Reshaping a nanobody against a high-potential iron-sulfur protein

The surface covered by this nanobody, on a high-potential iron-sulfur protein from Comamonadaceae, consisted mostly of loops, along with a short stretch of helix. It offered leucines, alanines and aromatic rings for nonpolar contact, and serines and exposed backbone for hydrogen bonds.

Target sequence: MVDEKEPQAVTLSYVSDASRVDKTKFPAYAAGSRCSTCALYQGAPSDASGPCPLFQGKRVAASGWCSAWAKKA

Starting nanobody: QVQLVEYGGGSVQAGGYLRLSCVASGSISDIVREGWYRQAPGKERELVASIWILGVTMYADSVKGRFTISRDNAKNTVYLQMNSLKPEDTAVYYCAARDQYGHEFNYWGQGTQVTVSS

Backbone model:
């Protein structure tokens, strides 16, 4: 599991729960933006966590978010 | 602010190849994702390929296996190598970039024409 305090997580502003996204820093943040809805997320729909290639395949929380989040096509 | 300039467009025969370059300058340290879009006449602009700050790539199904996106971080340049070109690849190609504060690509180049004749 990715630790929110590791260097790459700090660089991407990763949080394990999207409710803790700093909306002052990220005013474009919108509801539904979380790892489980991200184009890069590699977990199954029912998983609580899954691999993310931005963290070298380490697991991110499905309810998490980072500043590199992208909508699925 | 970020400026993007495209190079490498032109005309080629079907089956040919082109390499596009996108040079970024300005406040580039906040960029987390870059991409190439294209727009053919009468069609909506579509994402062709994108690359993330750690080299993670994604491709549209229509170009997978034929196009390769890459980045040279020392030159702040993103490339699109386009092989096995088809007439349906004819479009204006746009370089785009997104900073960490937005959800969508918010910096765009002026576009470069790619024309593939049969």

All structures and changes in binding described here were computed, and none was checked by measurement. Each step mutated the working design, meaning the best so far, in its binding loops, CDR1, CDR2 and CDR3.

The first step was Q100R in CDR3, where the glutamine grazed target T11, S13, F26 and S67. The mutation had no appreciable effect on predicted binding and was not kept. The arginine formed a hydrogen bond to the backbone of target T11, but the cost of restraining a long, well-hydrated side chain may have offset it.

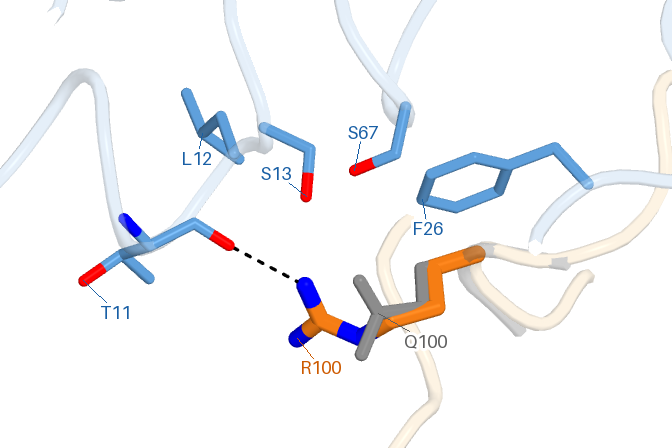
Q100R, with the old side chain in gray, the new one in orange, and target T11, L12, S13, F26 and S67 in blue. Throughout, dashed lines are the polar contacts of just the one model drawn; some don't hold up in repeat predictions, and the text doesn't count them.

Next came V32P in CDR1, M58L in CDR2 and R98P in CDR3. Binder V32 and R98 rested against target A68, and binder M58 against target A39. The arginine also hydrogen-bonded to the backbone of target S67 and W69. This variant was predicted to engage the target far less tightly than the working design and was dropped. It could not be placed reliably on the target. The prolines may have distorted their loops, though no single mutation could be blamed.

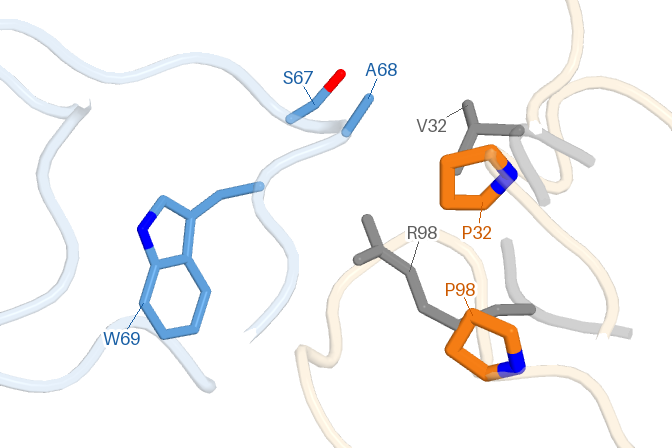
R98P and V32P with target S67, A68 and W69.

R98Y then changed that arginine alone, with its two backbone partners and its contact with target A68. In predicted binding, the variant was inferior to the working design, so the arginine stayed. The tyrosine only brushed target S67 and W69, and binder H103 lost its contacts with target Y29 and W69. Arginine can donate several hydrogen bonds to backbone carbonyls, and these probably helped position the rest of CDR3.

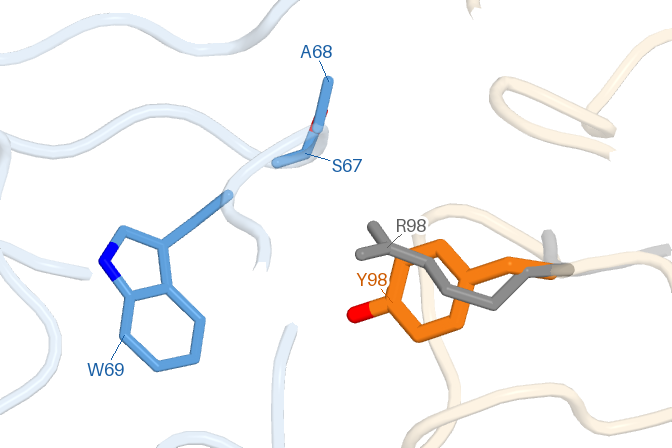
R98Y with target S67, A68 and W69.

L54F, in CDR2, replaced a leucine that lay against target Q8 and the target's own L54. The computed verdict was beneficial, and the mutation entered the working design. The phenylalanine lay along the target helix at Q8, T11 and L12, while binder Q100 gained a hydrogen bond to target S67. The broad ring seemed to cover helical surface that leucine could not reach.

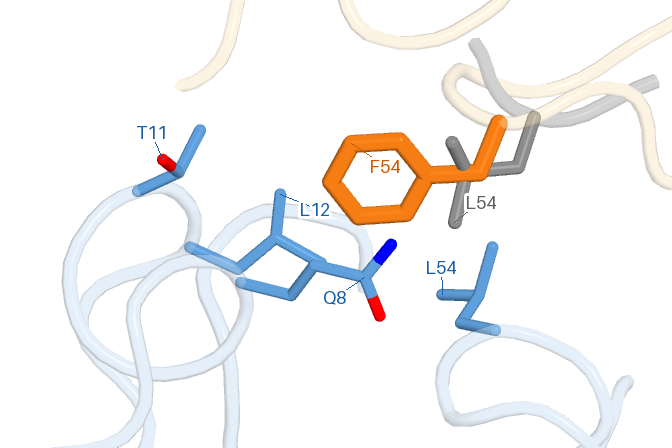
Binder L54F with target Q8, T11, L12 and L54.

W52F, also in CDR2, replaced a tryptophan that sat against target L40, L54 and A70 and hydrogen-bonded to the backbone of target A68. The predicted affinity exceeded that of the working design, and the mutation was carried forward. Phenylalanine gave up the hydrogen bond but kept the nonpolar contacts. Binder M58 now reached target L40, and binder H103 met target A28 and bonded to its backbone. The smaller ring may have let the nanobody settle more closely.

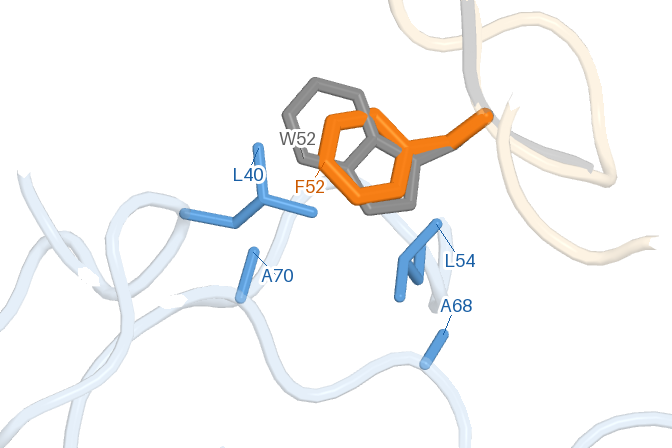
W52F with target L40, L54, A68 and A70.

The following step combined F52M, F54M and Q100N. It replaced the ring on target L40, L54 and A70, the ring on the target helix, and the glutamine bonded to target S67. Together the mutations greatly weakened predicted binding and were discarded. No dependable model of the complex emerged. Flexible methionines may have been poor substitutes for flat, rigid rings, but their effects could not be separated from that of the shorter amide.

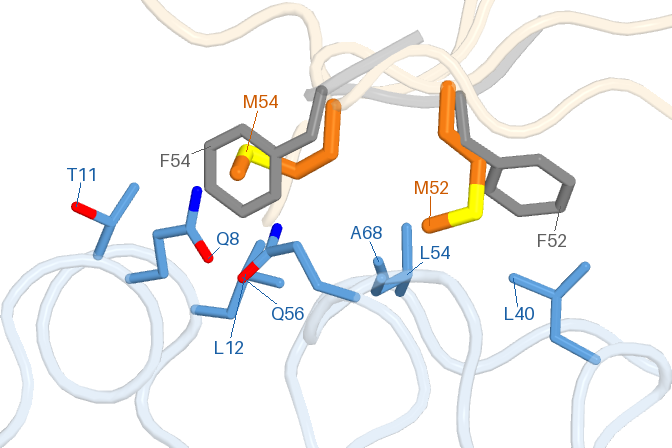
F54M and F52M laid onto the earlier design's pose, with target residues including Q8, L12, L40 and L54.

Q100R was tried again, now that the glutamine had a hydrogen bond to target S67. The variant was modelled to engage the target about as tightly as the working design, which stayed as it was. The arginine again bonded to the backbone of target T11, apparently an even trade of one polar contact for another.

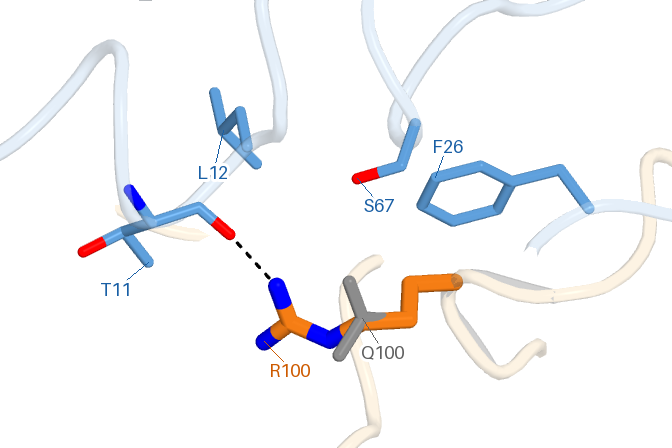
Q100R with target T11, L12, F26 and S67.

G55D added an acidic side chain at a CDR2 glycine that had no lasting contact with the target. Predicted binding was on par with the working design, and the glycine was retained. The aspartate found no steady partner either, which probably explained the indifference. Binder F54 lost touch with target T11 at no evident cost.

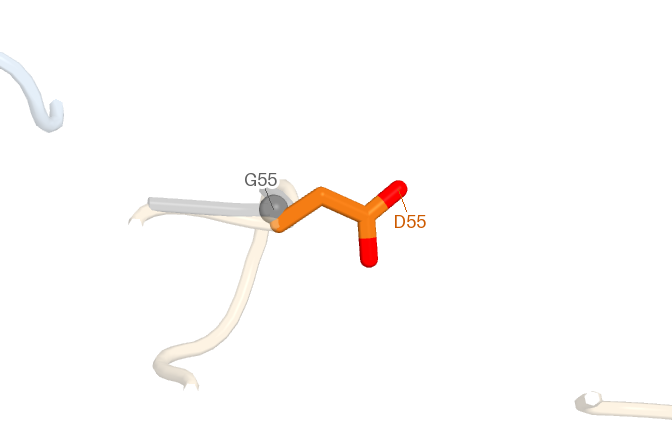
G55D, with no target residue close enough to be drawn.

I28T in CDR1 came together with G102S and H103E in CDR3. Binder I28 had no steady target contact, and binder G102 skimmed target A28. Binder H103 touched target A28, Y29 and W69 and bonded to the A28 backbone. The combination was computed to be beneficial, and all three mutations joined the working design. The threonine still lacked a partner and the serine still only skimmed target A28, whereas the glutamate hydrogen-bonded to target S33 and W65 while resting on W69. A carboxylate suits hydroxyl and indole donors, which made it a tempting explanation, but this step did not isolate it.

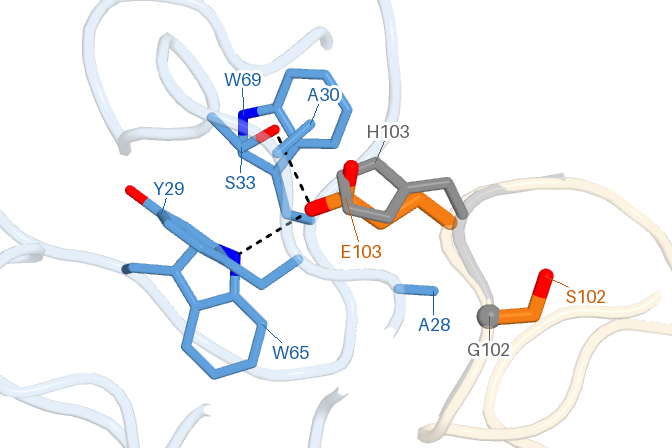
H103E and G102S with target A28, Y29, A30, S33, W65 and W69.

R33K, in CDR1, exchanged one positive side chain for another where the arginine made only glancing contact with target A70. Predicted affinity trailed that of the working design, so the arginine remained. The lysine made the same glancing contact, and the contacts therefore did not explain the loss.

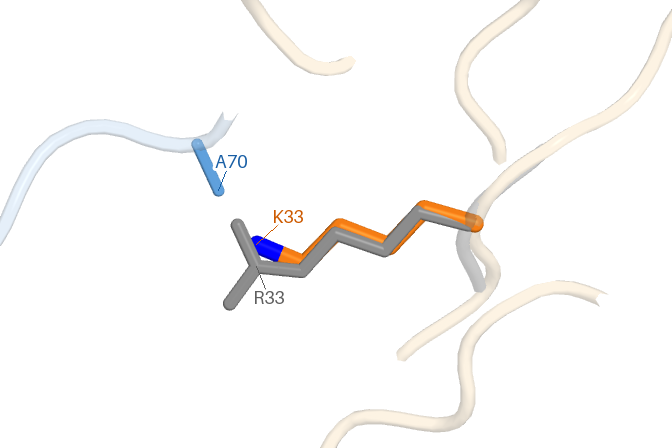
R33K with target A70.

V32Y put an aromatic ring in place of the CDR1 valine that leaned on target A68. The mutation sharply weakened predicted binding and was rejected. The variant had no trustworthy placement on the target. Plausibly, the space beside the alanine accommodated a valine but was too tight for tyrosine.

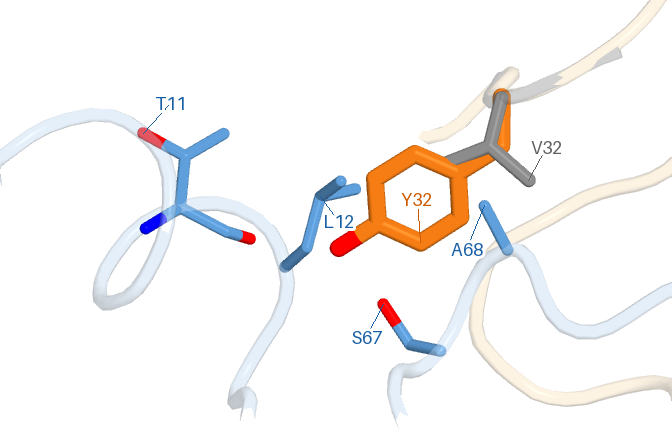
V32Y laid onto the earlier design's pose, with target T11, L12, S67 and A68.

F52W restored tryptophan where the phenylalanine met target L40, L54 and A70. This binder was expected to engage the target less tightly than the working design and was set aside. Tryptophan kept those contacts and recovered its bond to the backbone of target A68. The swap had now favored phenylalanine in both directions, suggesting that fit mattered more here than an extra hydrogen bond.

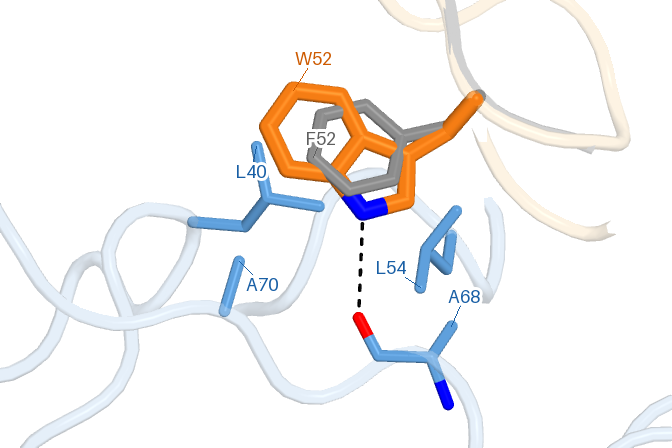
F52W with target L40, L54, A68 and A70.

Another step joined F52Y, V56P and R98L. The phenylalanine occupied that same nonpolar patch, the CDR2 valine touched target P53 and L54, and the arginine held the backbone of target S67 and W69. In predicted binding the variant was far inferior to the working design, and it was abandoned. Its position on the target was uncertain. A leucine side chain could not make arginine's hydrogen bonds, but the added hydroxyl or the proline might also have contributed.

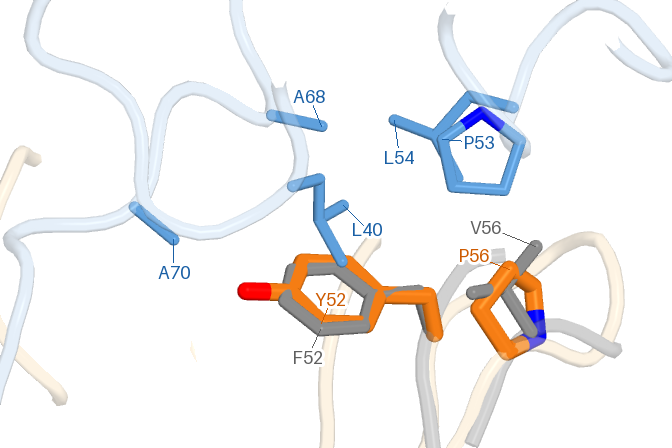
F52Y and V56P with target L40, P53, L54, A68 and A70.

E103D shortened the CDR3 glutamate that bonded to target S33 and W65 and rested on W69. The change was computed to be inconsequential and was not adopted. Aspartate lost those contacts and only grazed target A28, so the glutamate's hydrogen bonds were probably worth less than they appeared.

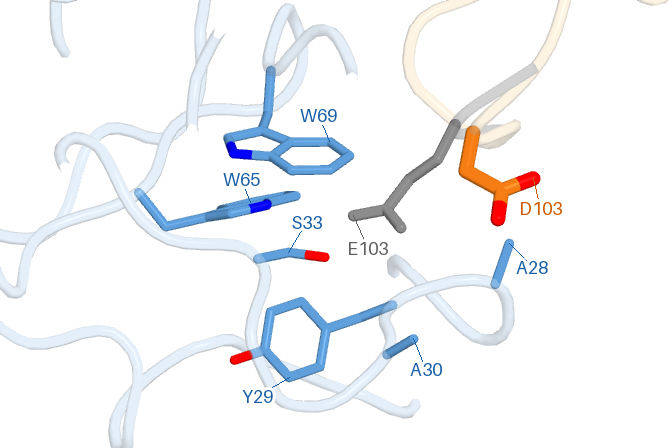
E103D with target A28, Y29, A30, S33, W65 and W69.

E103V replaced the same glutamate, the partner of target S33, W65 and W69, with a small nonpolar residue. Predicted affinity roughly equalled that of the working design, which kept its glutamate. Valine nestled against target A28 and W69, and binder F54 slipped off target T11. Neither charge nor hydrogen bonding seemed essential at binder position 103. The earlier gain could have come from removing the histidine, from I28T or G102S, or from their combination.

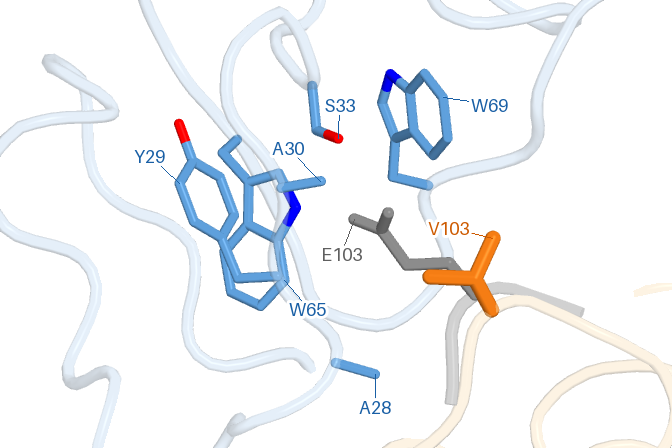
E103V with target A28, Y29, A30, S33, W65 and W69.

F52L substituted an aliphatic side chain for the ring lying on target L40, L54 and A70. The mutation severely weakened predicted binding and was not kept. Leucine held on to only target L40, and binder M58 lost target A39. It was probably too small, and not flat enough, to span the patch.

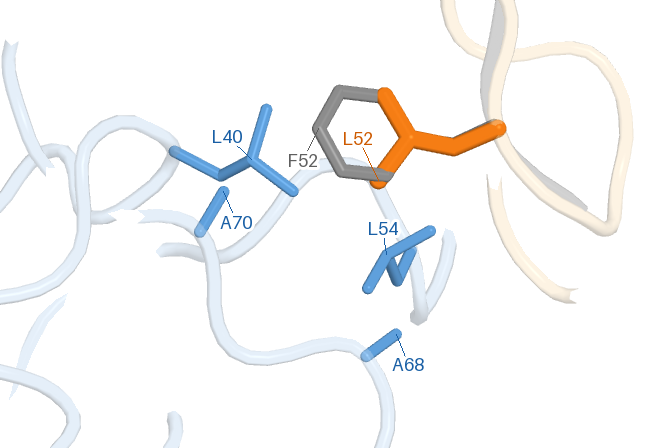
F52L with target L40, L54, A68 and A70.

The best design overall carried I28T, W52F, L54F, G102S and H103E. It was predicted to bind far better than the starting nanobody, and its interface was modelled with confidence.

Final sequence: QVQLVEYGGGSVQAGGYLRLSCVASGSTSDIVREGWYRQAPGKERELVASIFIFGVTMYADSVKGRFTISRDNAKNTVYLQMNSLKPEDTAVYYCAARDQYSEEFNYWGQGTQVTVSS

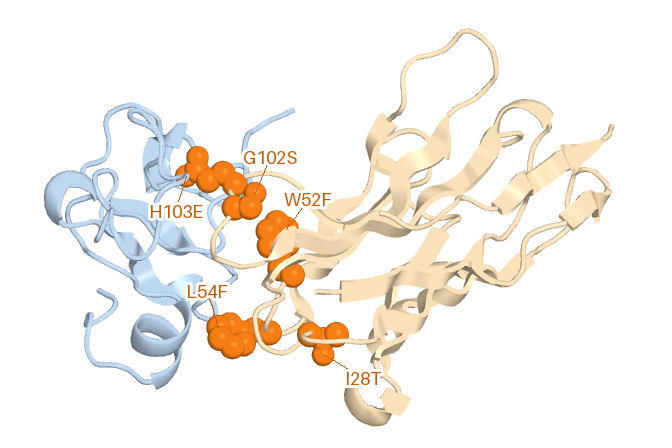
The whole final complex, with the target in pale blue, the binder in pale orange and the side chains that differ from the start as orange spheres.

Against this target, the predictions favored a nonpolar CDR2 built around two phenylalanines. At binder position 52, on target L40, L54 and A70, phenylalanine did better than tryptophan and far better than leucine. At binder position 54 it did better than leucine and covered the target helix. Binder I53, V56 and M58 extended this face over target L12, P53 and A39, and binder Y101 lay against target K25 and F26, though none of these four was varied alone.

The predictions also favored a compact valine at binder position 32, an arginine at 98 to bond with the target backbone, and, for unclear reasons, arginine over lysine at 33. Binder positions 55, 100 and 103 were more forgiving, accepting glycine or aspartate, glutamine or arginine, and glutamate, aspartate or valine, respectively. The changes to avoid were tyrosine at binder position 32 or 98, leucine or tryptophan at 52, and, on the weaker evidence of combined mutations, prolines in the contacting loops or methionines in place of the two rings.